# Designing a nanobody against YneA

YneA is a cell division suppressor protein, here from Bacillus licheniformis. The site in question combines a helical surface with an adjoining loop, and the binder is a nanobody (VHH).

Target sequence: MKKESLIFVSLFTAVISCCILFVSFAGKIEERKQYVKIEVQEGDTLWELADRIKGGKTADKHKFIEWVADKNNLPTSVIKPGDVLILPVAKQHSDQYQLAVVE

Starting nanobody: QVQLQESGGGLVQPGGSLRLSCAASGFTYDYYADSWVRQAPGEGREWVSSIRKFEGNTYYADSVKGRFTIARDNVKNTLYLLMDSLKSDDTAVYYCARENVVKPGFSFSWGQGTQVTVSS

All structures and binding outcomes here are computed predictions, with no experiment behind them. Residues are numbered sequentially along each chain, without an antibody numbering scheme.

In the starting model, the binder's CDR1 rests on the helix bearing target His62, Ile65 and Glu66. CDR2 runs from that helix to the loop around target Pro75, while CDR3 reaches target Thr76, Ser77 and Val78 and extends to target Thr45 and Trp47. Each variant is built on, and compared with, the best design so far, called the working design.

## The target loop and its surroundings

Per the model, Ser50Met+Glu99Tyr probably impairs recognition of the target severely. In the working design, Ser50 of CDR2 lies against target Pro75, and Glu99 of CDR3 hydrogen-bonds to both the backbone and side chain of target Ser77. Both replacements are bulkier, and tyrosine removes the carboxylate. The variant has no reliable binding pose, and the pair alone cannot show which mutation is responsible.

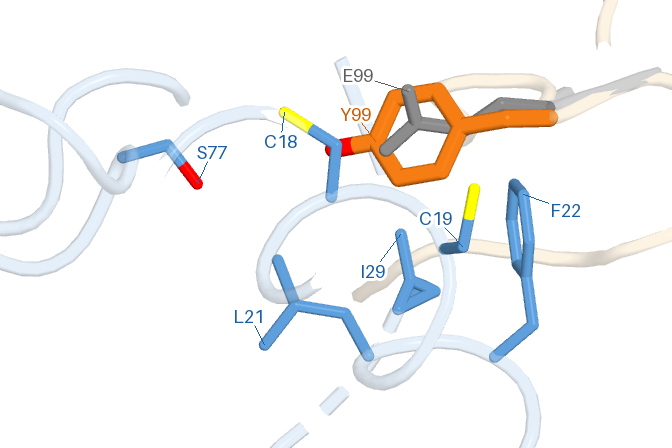
Glu99Tyr with target Phe22, Ile29 and Ser77, the old binder overlaid on the new pose (old side chain gray, new orange, target residues blue). These views use one predicted model apiece and draw its polar contacts as dashes; the text goes by what most predictions agree on, which may be fewer bonds.

Introducing Phe106Ser into the binder lowers its predicted affinity. The CDR3 phenylalanine leans on target Thr45, whereas the serine variant cannot be placed with confidence. Losing a broad nonpolar ring may cost packing against the target or support for CDR3 itself.

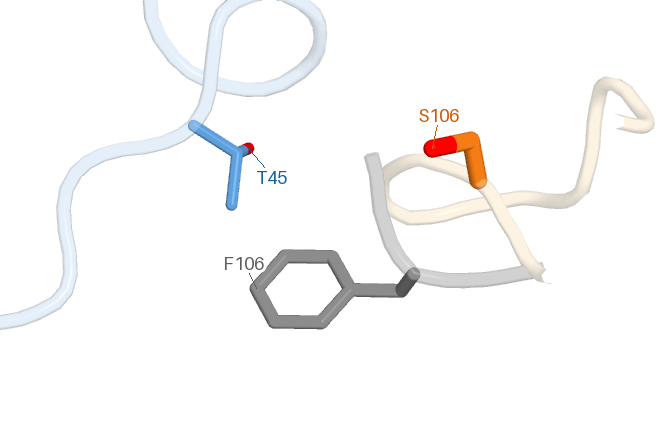
Phe106Ser beside target Thr45.

As a result of Phe108Ile, much of the computed affinity is lost. Phe108, also in CDR3, covers target Thr76 and Val78, and with isoleucine no dependable pose emerges. Both side chains are hydrophobic, which suggests that the ring's reach and flat shape matter here.

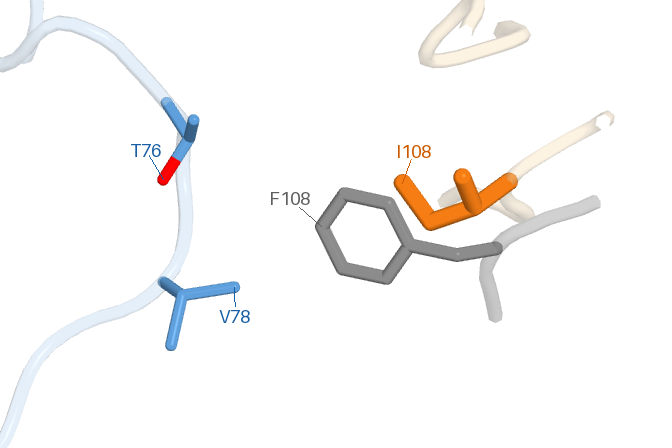
Phe108Ile with target Thr76 and Val78.

For Ser50Met alone, the prediction is probably a large loss in affinity. The small CDR2 serine touches target Pro75, as do binder Tyr59 and the binder's framework Trp47. Methionine leaves the pose uncertain, plausibly because it crowds this cluster. This mutation could by itself account for the result of the earlier pair.

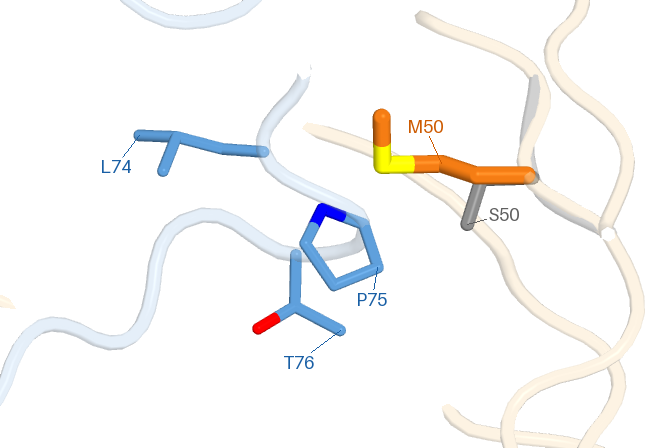
Ser50Met near target Leu74, Pro75 and Thr76, with the old binder overlaid on the new pose.

Following Ala33Trp+Arg52Gly, the target is expected to be bound far worse than by the working design. Ala33 in CDR1 only grazes target Pro75 and Thr76, while Arg52 in CDR2 contacts target Ala69 and hydrogen-bonds to the backbone of target Pro75. The variant has no convincing pose. Tryptophan may not fit, and glycine gives up the arginine's interactions, but these effects cannot be separated. The starting nanobody remains the working design.

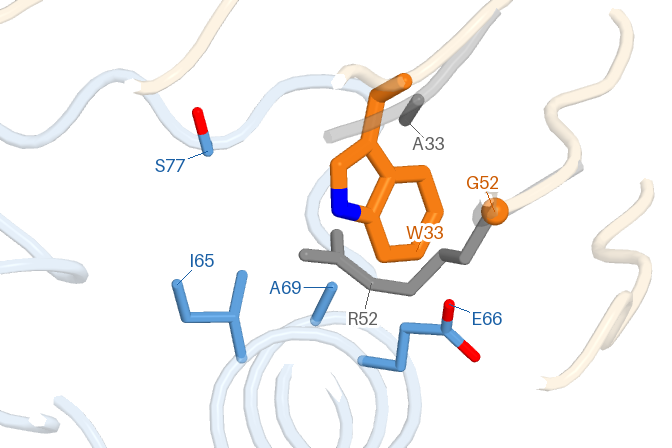
Ala33Trp+Arg52Gly with target Ile65, Glu66, Ala69 and Ser77, the old binder overlaid on the new pose.

## Where the helix meets the loop

In the Tyr32Phe+Val101Leu variant, the binder's modelled hold on the target is slightly stronger. Tyr32 in CDR1 hydrogen-bonds to target His62 and lies against it, Ile65 and Glu66. Phenylalanine, lacking the hydroxyl, leaves His62 and adds target Ala69, Thr76 and Ser77, so it spans helix and loop. Leu101 in CDR3 touches target His62 just as valine does.

Nearby, binder Arg52 trades its contacts with target Ala69 and Pro75 for a salt bridge to target Asp70. Binder Phe106 gains target Ile65 and Ser77, and binder Phe54 loses its packing against target Glu66. Both mutations enter the working design.

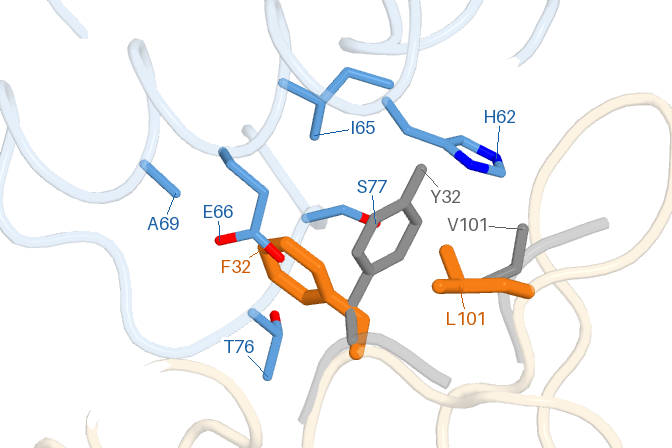
Tyr32Phe+Val101Leu among target His62, Ile65, Glu66, Ala69, Thr76 and Ser77.

According to the model, Phe106Asn+Ser107Asp probably leaves recognition intact. In CDR3, Asn106 gives up the ring's contacts with target Ile65 and Ser77, and position 107 makes no lasting contact in either form. New backbone hydrogen bonds, from binder Leu101 to target His62 and binder Gly105 to target Ser77, may compensate. The pair is not carried forward.

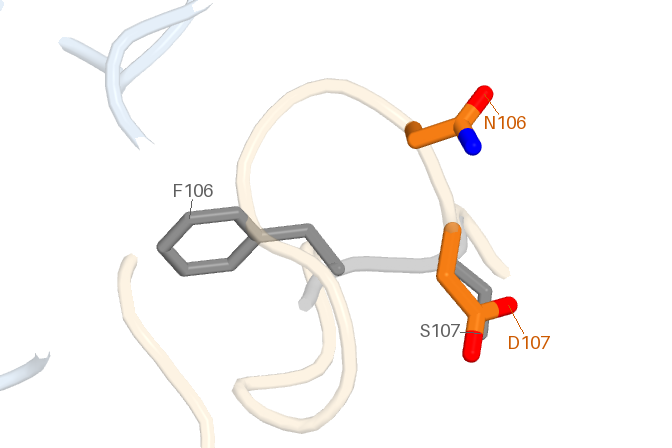
Phe106Asn+Ser107Asp, with the old binder overlaid on the new pose and no target residue near enough to draw.

Introducing Arg52Tyr sharply lowers predicted affinity. This CDR2 arginine now forms salt bridges with target Glu66 and Asp70, two acidic residues one helical turn apart. Neutral tyrosine cannot supply the matching charge, a likely reason why the variant finds no reliable pose.

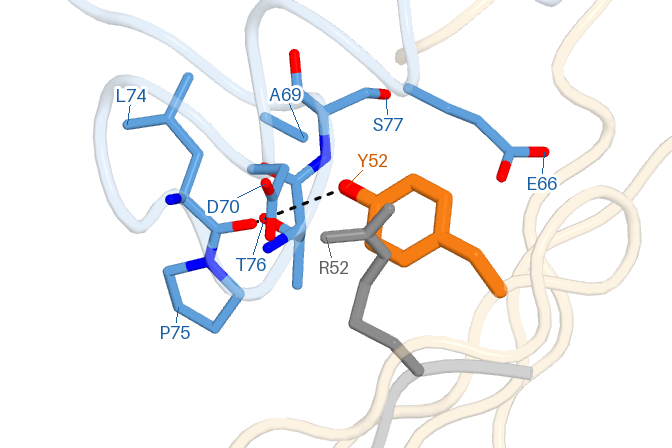
Arg52Tyr with target Glu66, Ala69, Asp70 and the stretch from Leu74 to Ser77.

As a result of Phe106Asn on its own, computed affinity is lost. Asparagine hydrogen-bonds to target Ser77 in place of the ring's packing against Ile65 and Ser77, and binder Phe108 loses target Val78. New contacts between binder Asp30 and target His62 apparently do not make up the difference. Comparison with the earlier pair suggests that Ser107Asp offsets the cost indirectly, perhaps through the shape of CDR3.

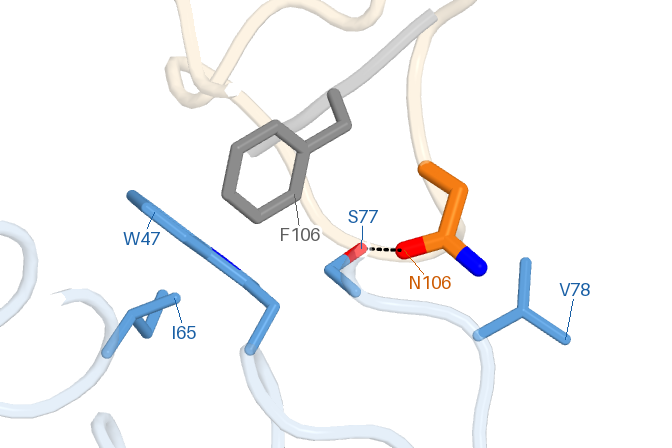
Phe106Asn with target Trp47, Ile65, Ser77 and Val78.

The model's reading of Tyr59Met+Phe106Leu is a probable loss in affinity. In CDR2, methionine retains the tyrosine's contacts with target Asn73, Leu74 and Pro75. In CDR3, leucine meets target Thr45 instead of Ile65 and Ser77, and binder Arg52 loses its salt bridge to target Glu66. Either mutation could be responsible, since touching the same residues need not mean fitting them equally well.

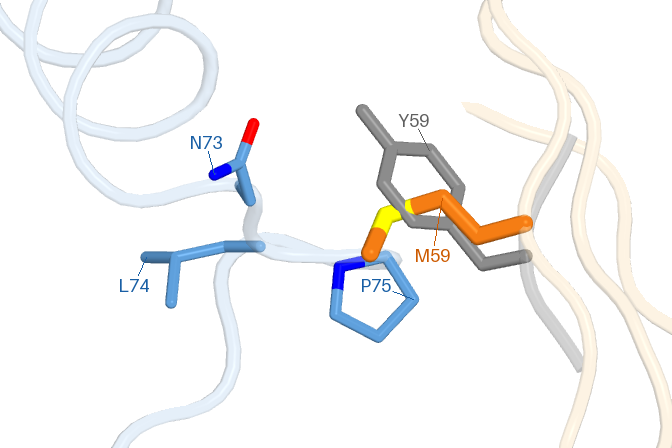
Tyr59Met against target Asn73, Leu74 and Pro75.

Following Ser50Tyr, binding is predicted to be far worse than with the working design. Serine sits against target Pro75, while the tyrosine variant has no trustworthy pose. A rigid aromatic and a flexible methionine thus fare alike at this CDR2 position, pointing to limited space as the shared problem.

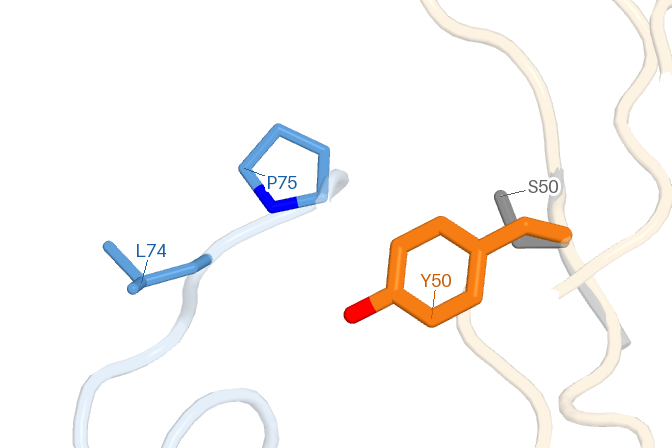
Ser50Tyr near target Leu74 and Pro75, with the old binder overlaid on the new pose.

In the Phe32Tyr variant, the modelled hold on the target is far weaker. Phe32 nestles between the helix at target Ile65 and Ala69 and the loop at target Thr76 and Ser77, and restoring the hydroxyl leaves the pose unresolved. This isolates a preference for phenylalanine when binder Leu101 is present. The starting combination of Tyr32 and Val101 trails only slightly, however, so the hydroxyl's cost seems to depend on its surroundings. Phe32 stays.

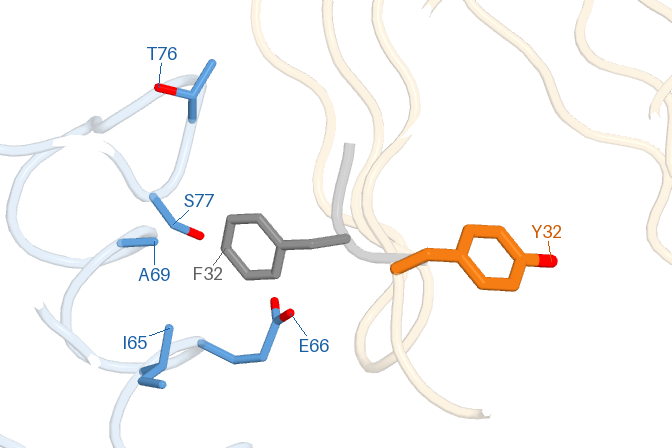
Phe32Tyr among target Ile65, Glu66, Ala69, Thr76 and Ser77.

## CDR3 beside target Trp47 and Thr58

Per the model, Pro104Asp probably enhances recognition of the target. The CDR3 proline rests against target Trp47, whereas aspartate hydrogen-bonds to that residue through its own backbone. The backbone of binder Lys103 also gains a hydrogen bond to target Thr58. Proline restricts the main chain and lacks an amide hydrogen, so the benefit may owe more to freeing the backbone than to adding charge. Asp104 joins the working design.

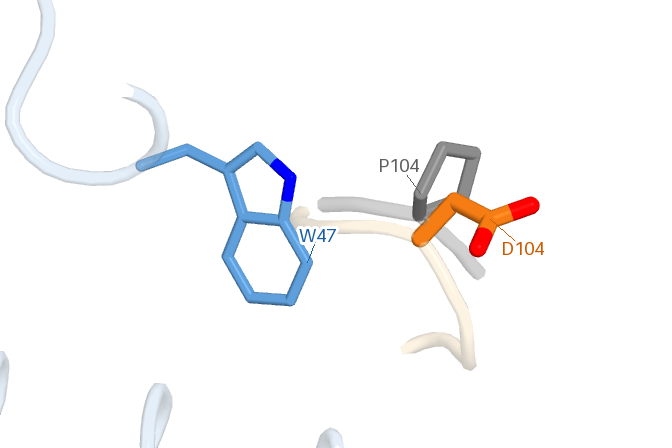
Pro104Asp beside target Trp47.

Introducing Lys103Asn keeps predicted affinity about where it is. Both residues hydrogen-bond to target Thr58 through the CDR3 backbone, which may explain why the side chain matters little. Elsewhere, binder Phe54 gains packing against target Glu66, and binder Glu99 loses packing against target Ser77. The working design retains lysine.

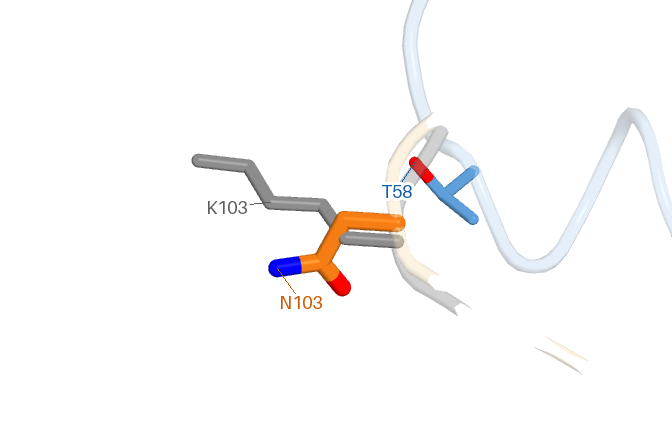
Lys103Asn beside target Thr58.

## Along the target helix

As a result of Phe54Tyr, computed affinity is gained. This CDR2 phenylalanine only brushes target Glu66 and Asp70, and tyrosine makes similarly faint contact with Glu66. Neighbouring binder Glu55 comes to rest against target Asp70, but the two carry the same charge, so the contacts do not explain the gain. Tyr54 is carried forward.

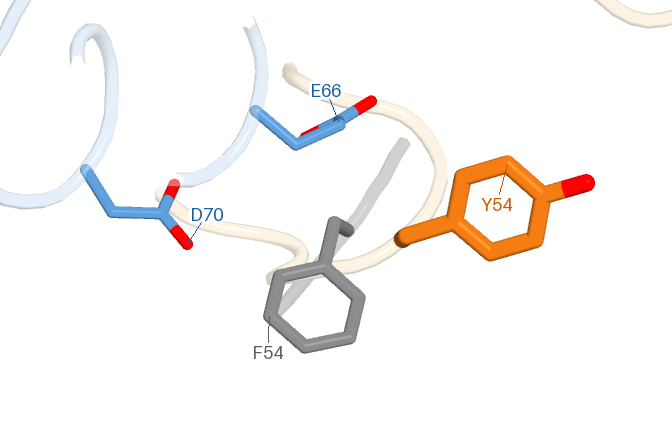
Phe54Tyr with target Glu66 and Asp70.

For Glu55Ser+Phe106Ser, the prediction is probably no real difference. Ser55 in CDR2 removes the negative charge beside target Asp70 and hardly reaches that residue. Ser106 in CDR3 touches target Trp47 in place of His62, Ile65 and Ser77. Binder Asp104 gains a salt bridge to target Lys61, while the backbone hydrogen bonds of binder Lys103 and Asp104 disappear. Reduced repulsion may balance lost packing, though neither mutation is tested alone in this background. The pair is not kept.

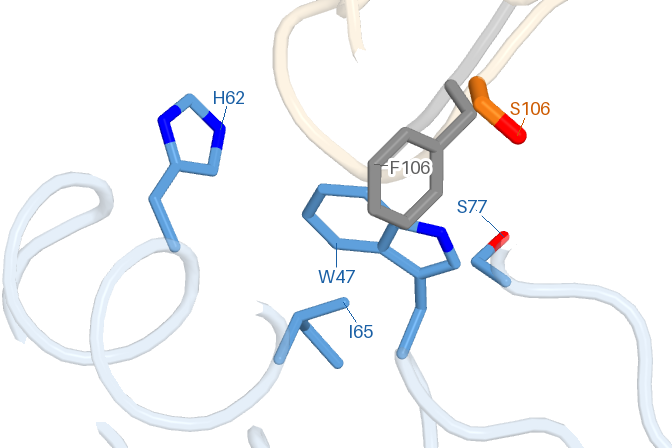
Phe106Ser with target Trp47, His62, Ile65 and Ser77.

## The interface as a whole

The best design of the series is Tyr32Phe+Phe54Tyr+Val101Leu+Pro104Asp. It is predicted to bind far better than the starting nanobody, with moderate confidence in the modelled interface.

Final nanobody: QVQLQESGGGLVQPGGSLRLSCAASGFTYDYFADSWVRQAPGEGREWVSSIRKYEGNTYYADSVKGRFTIARDNVKNTLYLLMDSLKSDDTAVYYCARENLVKDGFSFSWGQGTQVTVSS

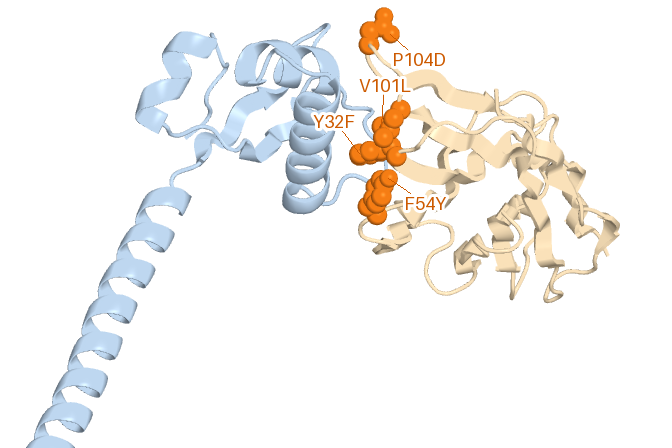
The whole final complex, with the target pale blue, the binder pale orange and side chains that differ from the start as orange spheres.

The predictions favor a binder that holds the helix and loop together. They prefer phenylalanine at binder position 32 to span the two, alongside Leu101 at target His62, and a positive arginine at 52 facing target Glu66 and Asp70. Around target Pro75 they favor a small serine at binder position 50, in the company of binder Trp47 and Tyr59.

In CDR3, the predictions favor aromatic Phe108 against target Val78 and, less strictly, Phe106 against target Ile65 and Ser77. Binder Glu99 supplies hydrogen bonds to target Ser77, though it is never varied alone. Aspartate is preferred to proline at binder position 104, where the backbone engages the target, and 103 accepts lysine or asparagine. In CDR2, tyrosine is preferred at 54 for reasons that remain unclear.

The changes to avoid, by these predictions, are bulk at binder position 50, loss of the arginine at 52, tyrosine at 32 together with Leu101, and removal of the ring at 108 or, without a compensating change, at 106.